# A nanobody against a ferredoxin-type domain: reading the interface mutation by mutation

## The target and its site

The target was a 4Fe-4S ferredoxin-type domain-containing protein from Candidatus Lokiarchaeota, and the sequence used may be one domain of it. Domains of this family typically hold iron-sulfur clusters through cysteines. The binder was a nanobody, a single antibody domain that reaches its target mainly through three loops, CDR1, CDR2 and CDR3.

Target: MNNKEGTFFSPKMKIVEVCHKCRACVYACPVKAIKWGVGEIIVDRFKCAQYVLKKGECFNCVAECHQGAIALEEYELKDGKIKKK

Starting nanobody: QVQLVESGGGSVQAGGSLRLSCAASGSISNINTRAWFRQAPGKGREGVAVIAPRPHYADAVKGRFTISQDNAKNTLYLQMNSLKPEDTAMYYCAASIRYSRDWRKLLPSDYDYWGQGTQVTVSS

Here is the predicted structure of the unmutated complex.
């Protein structure tokens, strides 16, 4: 069974300086694709992509970020590779 | 703080077109959603279109209105085609720091910042 491919929106930390480091985005992710790294989030985009491509969309992490530190950006999963669009 | 200034309103006959603009300035780097709302006299403020992150439209304007943005100019647009008298209203630009799970509902309570409005009048 091949995994779904196509375009999807996935979180990226755009403004580290406004982040309150509350980790709400980490806990909100239904597939645990987000981890707290050194000073910012690290996103397993393949895990994120598999969820979003199956469900159509997901806002869980960004909806919990009340500081606007993370935003959704568009990516493409094609031939097993993910590229920012 | 964020300032939003609408422009491009005016009077037009039914079937005509107008393009609204909303210039954003101030502390805008963490704005994640932007939308157009409208309010006709004696009615509540209703959602028209939103980008978050894809466009979504109220049923009444689907196929006639197009929301877009130019991030280099920090400007939100609403292209309004095939205008009807029912489109007559004060149009407001709105912006929010956060995303809403209910973004397709176009809820005014989801938006932190608002412009002063620009009047659109469509005559028969």
């Amino acid at each position: 069974m091949n995994n779904k491919e196509g375009t999807f929106f996935s979180p990226k930390m755009k403004i580290v300086e406004v982040c309150h480091k509350c980790r709400a985005c980490v806990y909100a992710c239904p597939v645990k694709a987000i981890k707290w790294g050194v000073g910012e989030i690290i996103v397993d985009r393949f895990k994120c992509a598999q969820y979003v491509l199956k469900k159509g969309e997901c806002f869980n992490c960004v909806a919990e970020c009340h500081q606007g530190a993370i935003a959704l950006e568009e990516y493409e999963l094609k031939d097993g590779k993910i590229k920012k669009k | 703080q964020v300032q939003l200034v609408e422009s491009g309103g005016g009077s037009v006959q039914a079937g005509g077109s107008l393009r609204l603009s909303c210039a954003a300035s101030g502390s805008i780097s963490n704005i994640n959603t932007r939308a157009w709302f409208r309010q006709a006299p004696g009615k509540g403020r209703e959602g028209v279109a939103v980008i978050a992150p894809r466009p979504h439209y109220a049923d009444a304007v689907k196929g006639r209105f197009t929301i877009s943005q130019d991030n280099a100019k920090n400007t939100l647009y609403l292209q309004m085609n095939s205008l009807k008298p029912e489109d007559t209203a004060m149009y407001y630009c709105a912006a929010s720091i956060r995303y809403s799970r209910d973004w397709r509902k176009l809820l005014p309570s989801d938006y932190d910042y608002w412009g002063q409005g620009t009047q659109v009048t469509v005559s028969s």

Residues are numbered sequentially along each chain as shown, not by an antibody scheme. Both the structures and the binding outcomes described here were computed, not measured, so every effect on binding should be read as a prediction.

The site on the target was mixed in character. F9, F59, V62, A63, A71 and L72 offered a hydrophobic surface, E57 and E64 supplied negative charge, and K14 was positive. The stretch from H66 to I70 presented backbone as well as side chains.

In the starting model, CDR1 of the nanobody lay near K14 and the Q67 to I70 stretch, CDR2 covered F9, and CDR3 spanned the rest. Y99 of the binder sat on the hydrophobic surface, while its R101 and R104 faced E64 and E57.

## CDR1 and the tyrosine of CDR3

The first variant carried S29L/Y99W. S29, in CDR1, made a hydrogen bond to K14 through its backbone. Y99, in CDR3, packed against F59, V62, A71 and L72, and its side chain hydrogen-bonded to the backbone of L72. Here is the call for S29L/Y99W: predicted binding was down, and the baseline was kept. The variant's model gave no reliable placement on the target, so its new contacts are unknown. Tryptophan is bulkier than tyrosine and may have suited this spot less well, though the two mutations were not separated.

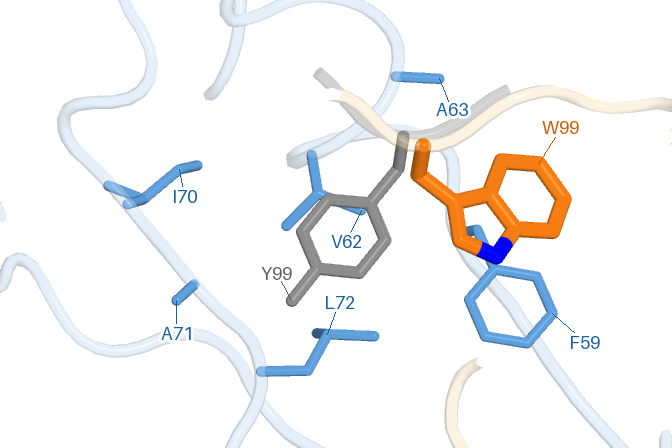
Close-up of Y99W, with the old side chain in gray, the new one in orange, and target residues F59, V62, A63, I70, A71 and L72 in blue. Each close-up shows one of several predicted models, with close polar atoms joined by dashes; the text counts only contacts that most of the models share.

The second variant was N32F/L107G. N32, in CDR1, hydrogen-bonded to K14 and to the backbone of I70, whereas L107, in CDR3, had no steady contact with the target. N32F/L107G was likely, relative to the baseline, strongly detrimental to binding the target, and it was set aside. Its pose could not be trusted either. A plausible reason is that phenylalanine cannot form the side-chain hydrogen bonds that asparagine made.

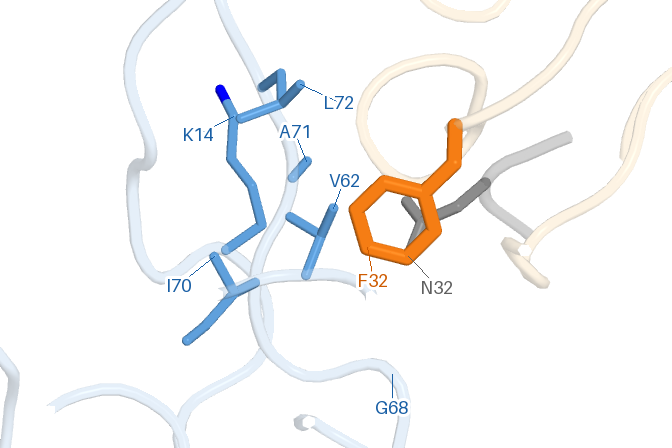
Close-up of N32F with target residues K14, V62, G68, I70, A71 and L72.

Next came S29Y/P53G/I97T/Y99W. S29 and Y99 had the roles already described. P53, in CDR2, packed on F9, F59 and L72, and I97, in CDR3, packed on Q67. Introducing these four mutations into the binder was predicted to decrease its affinity for the target by a wide margin, so the baseline was unchanged. No dependable set of new contacts emerged. Glycine has no side chain to cover the hydrophobic residues under P53, which may have contributed alongside the other changes.

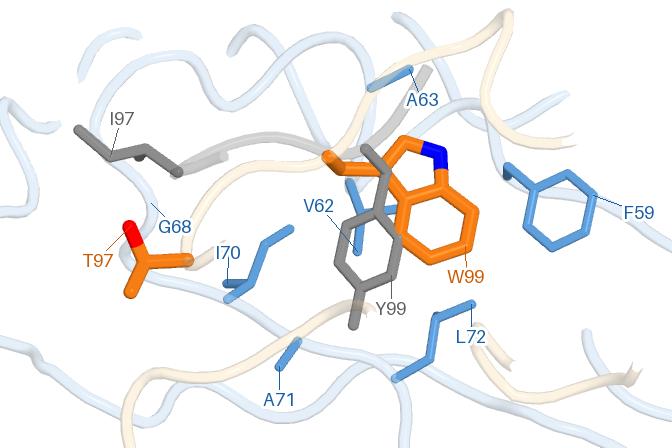
Close-up of Y99W and I97T with target residues F59, V62, A63, G68, I70, A71 and L72.

## CDR2 and the arginine facing E64

The fourth variant was P53A/R101Y. P53 again covered F9, F59 and L72. R101, in CDR3, hydrogen-bonded to N60, packed on N60 and A63, and formed a salt bridge with E64. Here is the call for P53A/R101Y: predicted binding was far down, and neither mutation was retained. The modeled complex was too uncertain to read for contacts. Tyrosine is uncharged at neutral pH, so it could not replace the salt bridge to E64, a likely part of the loss.

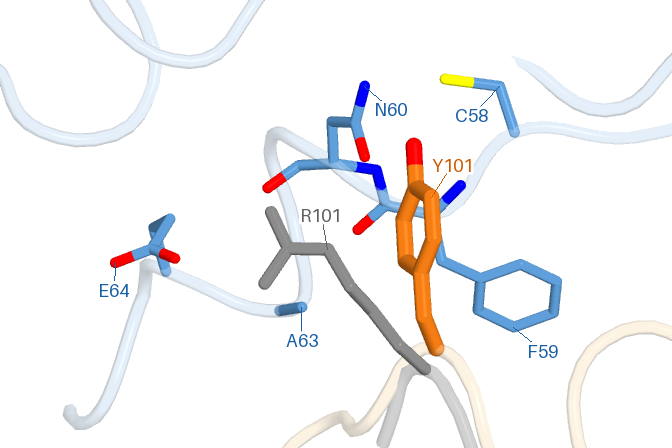
Close-up of R101Y, laid onto the earlier design's pose, with target residues C58, F59, N60, A63 and E64.

N32F/P53A/I97N followed. These positions had supplied hydrogen bonds to K14 and the I70 backbone (N32), packing on F9, F59 and L72 (P53), and packing on Q67 (I97). N32F/P53A/I97N was likely, relative to the baseline, highly detrimental to binding the target, and the baseline stood. Once more the model did not settle on a credible pose. Losing the polar side chain at 32 is a reasonable suspect, but this combination cannot apportion the blame.

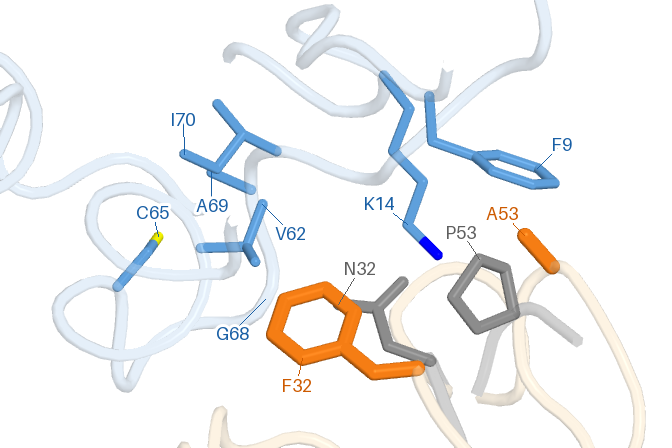
Close-up of N32F and P53A, laid onto the earlier design's pose, with target residues F9, K14, V62, C65, G68, A69 and I70.

The sixth variant, N30Y/R54P, changed one residue in each of the first two loops. N30, in CDR1, hydrogen-bonded to the backbone of Q67 and packed on G68; R54, in CDR2, packed on F9. Introducing N30Y/R54P into the binder was predicted to decrease its affinity for the target greatly, and the baseline carried on. The contacts after mutation could not be assigned with confidence. Tyrosine is much larger than asparagine, and that extra size may have been hard to accommodate beside G68.

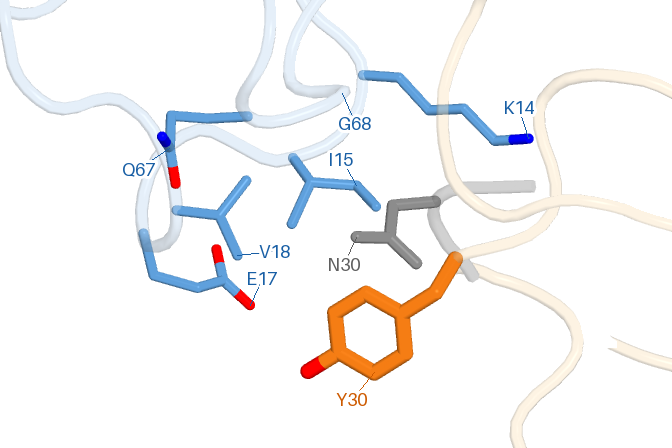
Close-up of N30Y with target residues K14, I15, E17, V18, Q67 and G68.

I97Y/R101Y then returned to CDR3, where I97 packed on Q67 and R101 held N60, A63 and E64. Here is the call for I97Y/R101Y: predicted binding was down sharply, and the baseline stayed in place. No trustworthy interface was modeled. As in the earlier R101Y variant, the positive charge opposite E64 was gone, which offers a consistent though unisolated explanation.

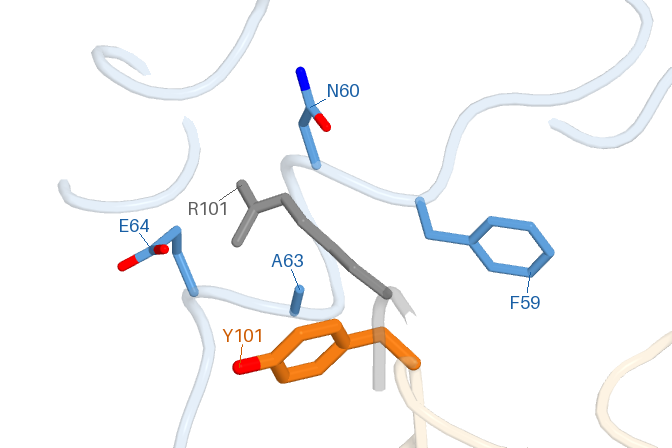
Close-up of R101Y with target residues F59, N60, A63 and E64.

## Loop positions away from the target

The eighth variant was T33V/P55A. T33, in CDR1, and P55, in CDR2, both lacked steady contact with the target. T33V/P55A was likely, relative to the baseline, strongly beneficial for binding the target, and both mutations were carried forward. V33 and A55 made no steady contact either, so the interface does not explain the gain. Elsewhere, the new baseline's model showed looser CDR1 contacts: S29 only grazed I15, I31 had no steady contact, and N32 lightly touched G68, I70 and A71.

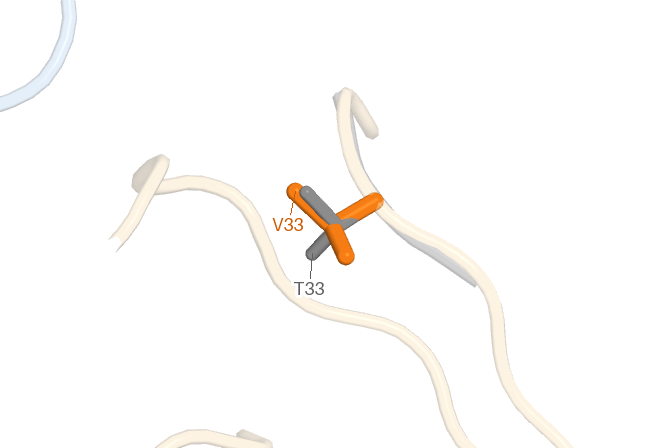
Close-up of T33V, where no target residue is close enough to be drawn.

## The charged and aromatic core of CDR3

Y99D/R104G was tried on this new baseline. Y99 still packed on F59, V62, A71 and L72 and hydrogen-bonded to the L72 backbone, while R104 formed a salt bridge with E57. Introducing Y99D/R104G into the binder was predicted to decrease its affinity for the target substantially, so the T33V/P55A baseline remained. The variant's placement was unreliable. Aspartate is small and negatively charged, a poor substitute for an aromatic ring on a hydrophobic surface.

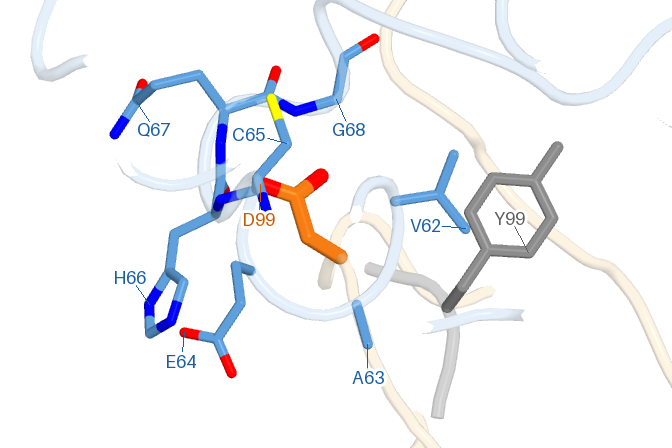
Close-up of Y99D, laid onto the earlier design's pose, with target residues V62, A63, E64, C65, H66, Q67 and G68.

The tenth variant was S29T/Y99K/R101K. S29 grazed I15, Y99 kept its hydrophobic contacts and hydrogen bond, and R101 bonded to N60, packed on A63 and paired with E64. Here is the call for S29T/Y99K/R101K: predicted binding was much reduced, and none of the three was adopted. Its contacts could not be resolved. R101K preserved the positive charge, so charge loss cannot be the reason there; a charged lysine in place of the aromatic Y99 is the more natural suspect.

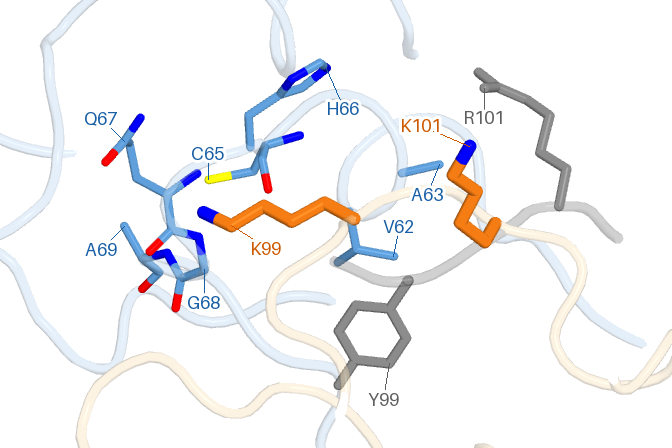
Close-up of Y99K and R101K, laid onto the earlier design's pose, with target residues V62, A63, C65, H66, Q67, G68 and A69.

R54A/I97L/R104W came next. R54 packed on F9, I97 on Q67, and R104 made its salt bridge with E57. R54A/I97L/R104W was likely, relative to the baseline, severely detrimental to binding the target, and the baseline held. The model offered no convincing pose. Tryptophan carries no charge to pair with E57, which may account for some of the drop.

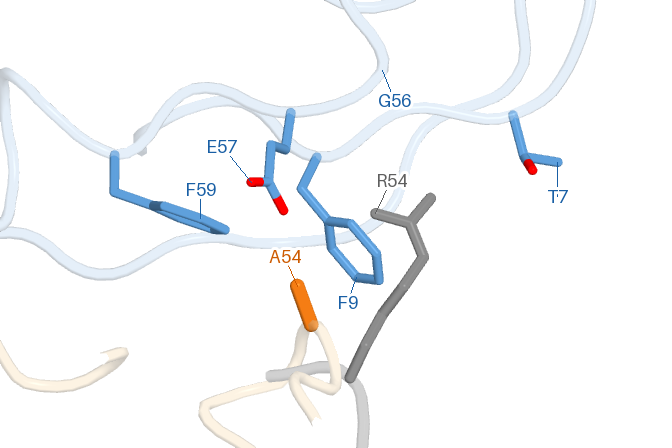
Close-up of R54A with target residues T7, F9, G56, E57 and F59.

## The CDR3 edge along H66 and Q67

I31F/N32F/I97N/S100D changed CDR1 and CDR3 together. I31 had no steady contact, N32 lightly touched G68, I70 and A71, I97 packed on Q67, and S100 brushed F59. Introducing the four mutations into the binder was predicted to decrease its affinity for the target by a large amount, and the baseline was retained. No contacts could be read from the result. The old contacts were mostly slight and do not fully explain so large a drop, though phenylalanine's bulk and lack of polarity at 32 may have played a part.

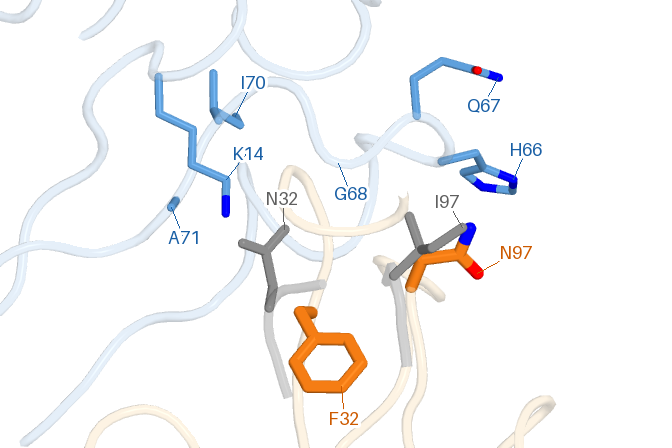
Close-up of N32F and I97N, laid onto the earlier design's pose, with target residues K14, H66, Q67, G68, I70 and A71.

The next variant was I97R/D102E/W103P/D112N, all in CDR3. I97 packed on Q67 and W103 on F59; D102 and D112 had no steady contact. Here is the call for I97R/D102E/W103P/D112N: predicted binding was up, and all four joined the baseline. R97 still packed on Q67 and P103 on F59, while E102 and N112 remained without contacts. N32 regained a hydrogen bond to the I70 backbone. Arginine may suit polar Q67 better than isoleucine did, but the four changes were not tested apart.

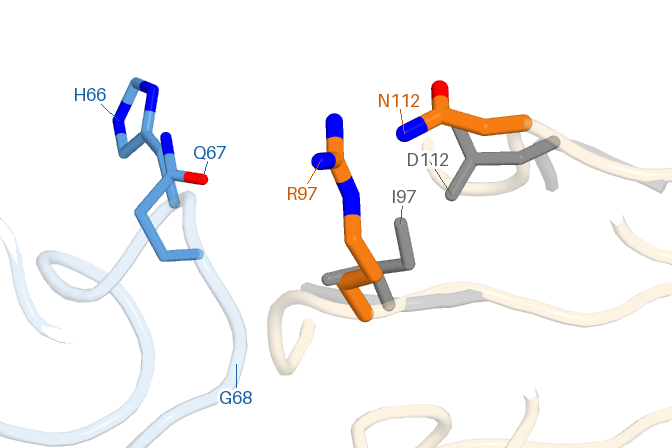
Close-up of I97R and D112N with target residues H66, Q67 and G68.

S29V/R97T was then made from that baseline, in which S29 grazed I15 and R97 packed on Q67. S29V/R97T was likely, relative to the baseline, detrimental to binding the target, and it was not kept. This time the new contacts could be read: V29 packed on I15, and T97 hydrogen-bonded to the backbone of H66. Those contacts look favorable by themselves, so they do not explain the decline; the loss of the longer R97 side chain from Q67 is one possibility.

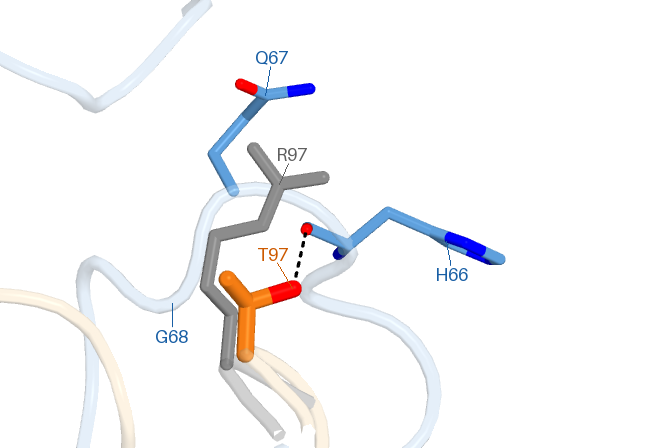
Close-up of R97T with target residues H66, Q67 and G68.

The fifteenth variant was H56Y/R98T/Y111F. H56, in CDR2, only grazed E57. R98, in CDR3, hydrogen-bonded to the backbone of A63 and packed on H66, and Y111 had no steady contact. Introducing H56Y/R98T/Y111F into the binder was predicted to increase its affinity for the target, and the three mutations entered the baseline. Y56 hydrogen-bonded to E57, T98 packed on A63 and hydrogen-bonded to the backbone of C65, and F111 stayed clear of the target. The firmer polar contact with E57 may have helped.

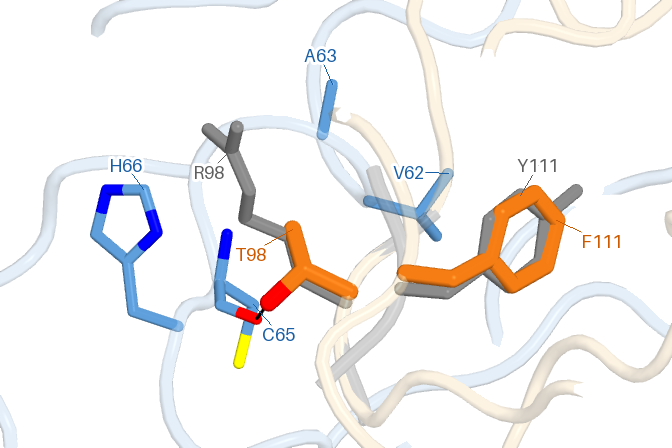
Close-up of R98T and Y111F with target residues V62, A63, C65 and H66.

The last variant was R97L/S100M/P103N. R97 packed on Q67, S100 brushed F59 and A63, and P103 packed on F59. Here is the call for R97L/S100M/P103N: predicted binding was far down, and the baseline was left intact. No reliable pose was available for comparison. Polar asparagine is a weaker match than proline for the hydrophobic F59, which may have contributed.

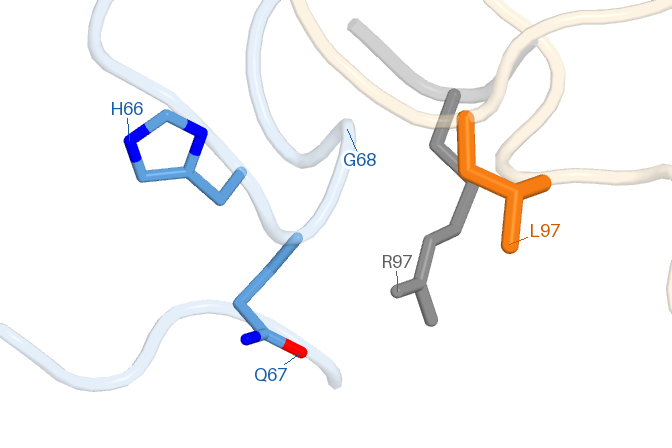
Close-up of R97L, laid onto the earlier design's pose, with target residues H66, Q67 and G68.

## The finished interface

The best design was therefore the H56Y/R98T/Y111F variant, built on the two earlier gains. It was predicted to bind far better than the starting nanobody, with a confident modeled interface.

Final nanobody: QVQLVESGGGSVQAGGSLRLSCAASGSISNINVRAWFRQAPGKGREGVAVIAPRAYYADAVKGRFTISQDNAKNTLYLQMNSLKPEDTAMYYCAASRTYSREPRKLLPSDFNYWGQGTQVTVSS

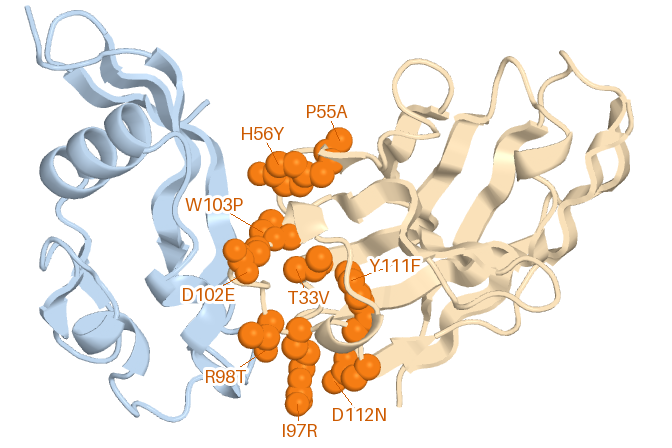
The whole final complex, with the target in pale blue, the binder in pale orange, and the side chains that differ from the start as orange spheres.

## What this target wants from a binder

The predictions favor an aromatic, hydrogen-bonding side chain at binder position 99, over V62, A71 and L72. Tyrosine filled that role throughout, and variants with tryptophan, aspartate or lysine there all fared worse, although always with other mutations present. Beside it, they favor arginine at 101 to engage N60, A63 and E64, and arginine at 104 to pair with E57. Lysine at 101 also appeared in a losing combination, so positive charge alone may not be enough.

In CDR2, the predictions favor keeping proline at 53 against F9 and L72, and arginine at 54 near F9 and the G56 backbone. Tyrosine at 56 is a promising partner for E57. In CDR1, small polar asparagines at 30 and 32 suit the exposed backbone around Q67, G68 and I70; phenylalanine at 32 appeared in three variants, all predicted to be much worse.

Along the CDR3 edge, arginine at 97 over Q67, threonine at 98 near A63 and C65, and proline at 103 on F59 all arrived in favorable combinations, so their separate contributions remain unknown. What the predictions advise against is removing the charges that face E57 and E64, placing charge where Y99 sits, or putting a bulky aromatic at 30 or 32. The gain from T33V/P55A adds a caution: positions without target contacts can matter too, even when the modeled interface does not show why.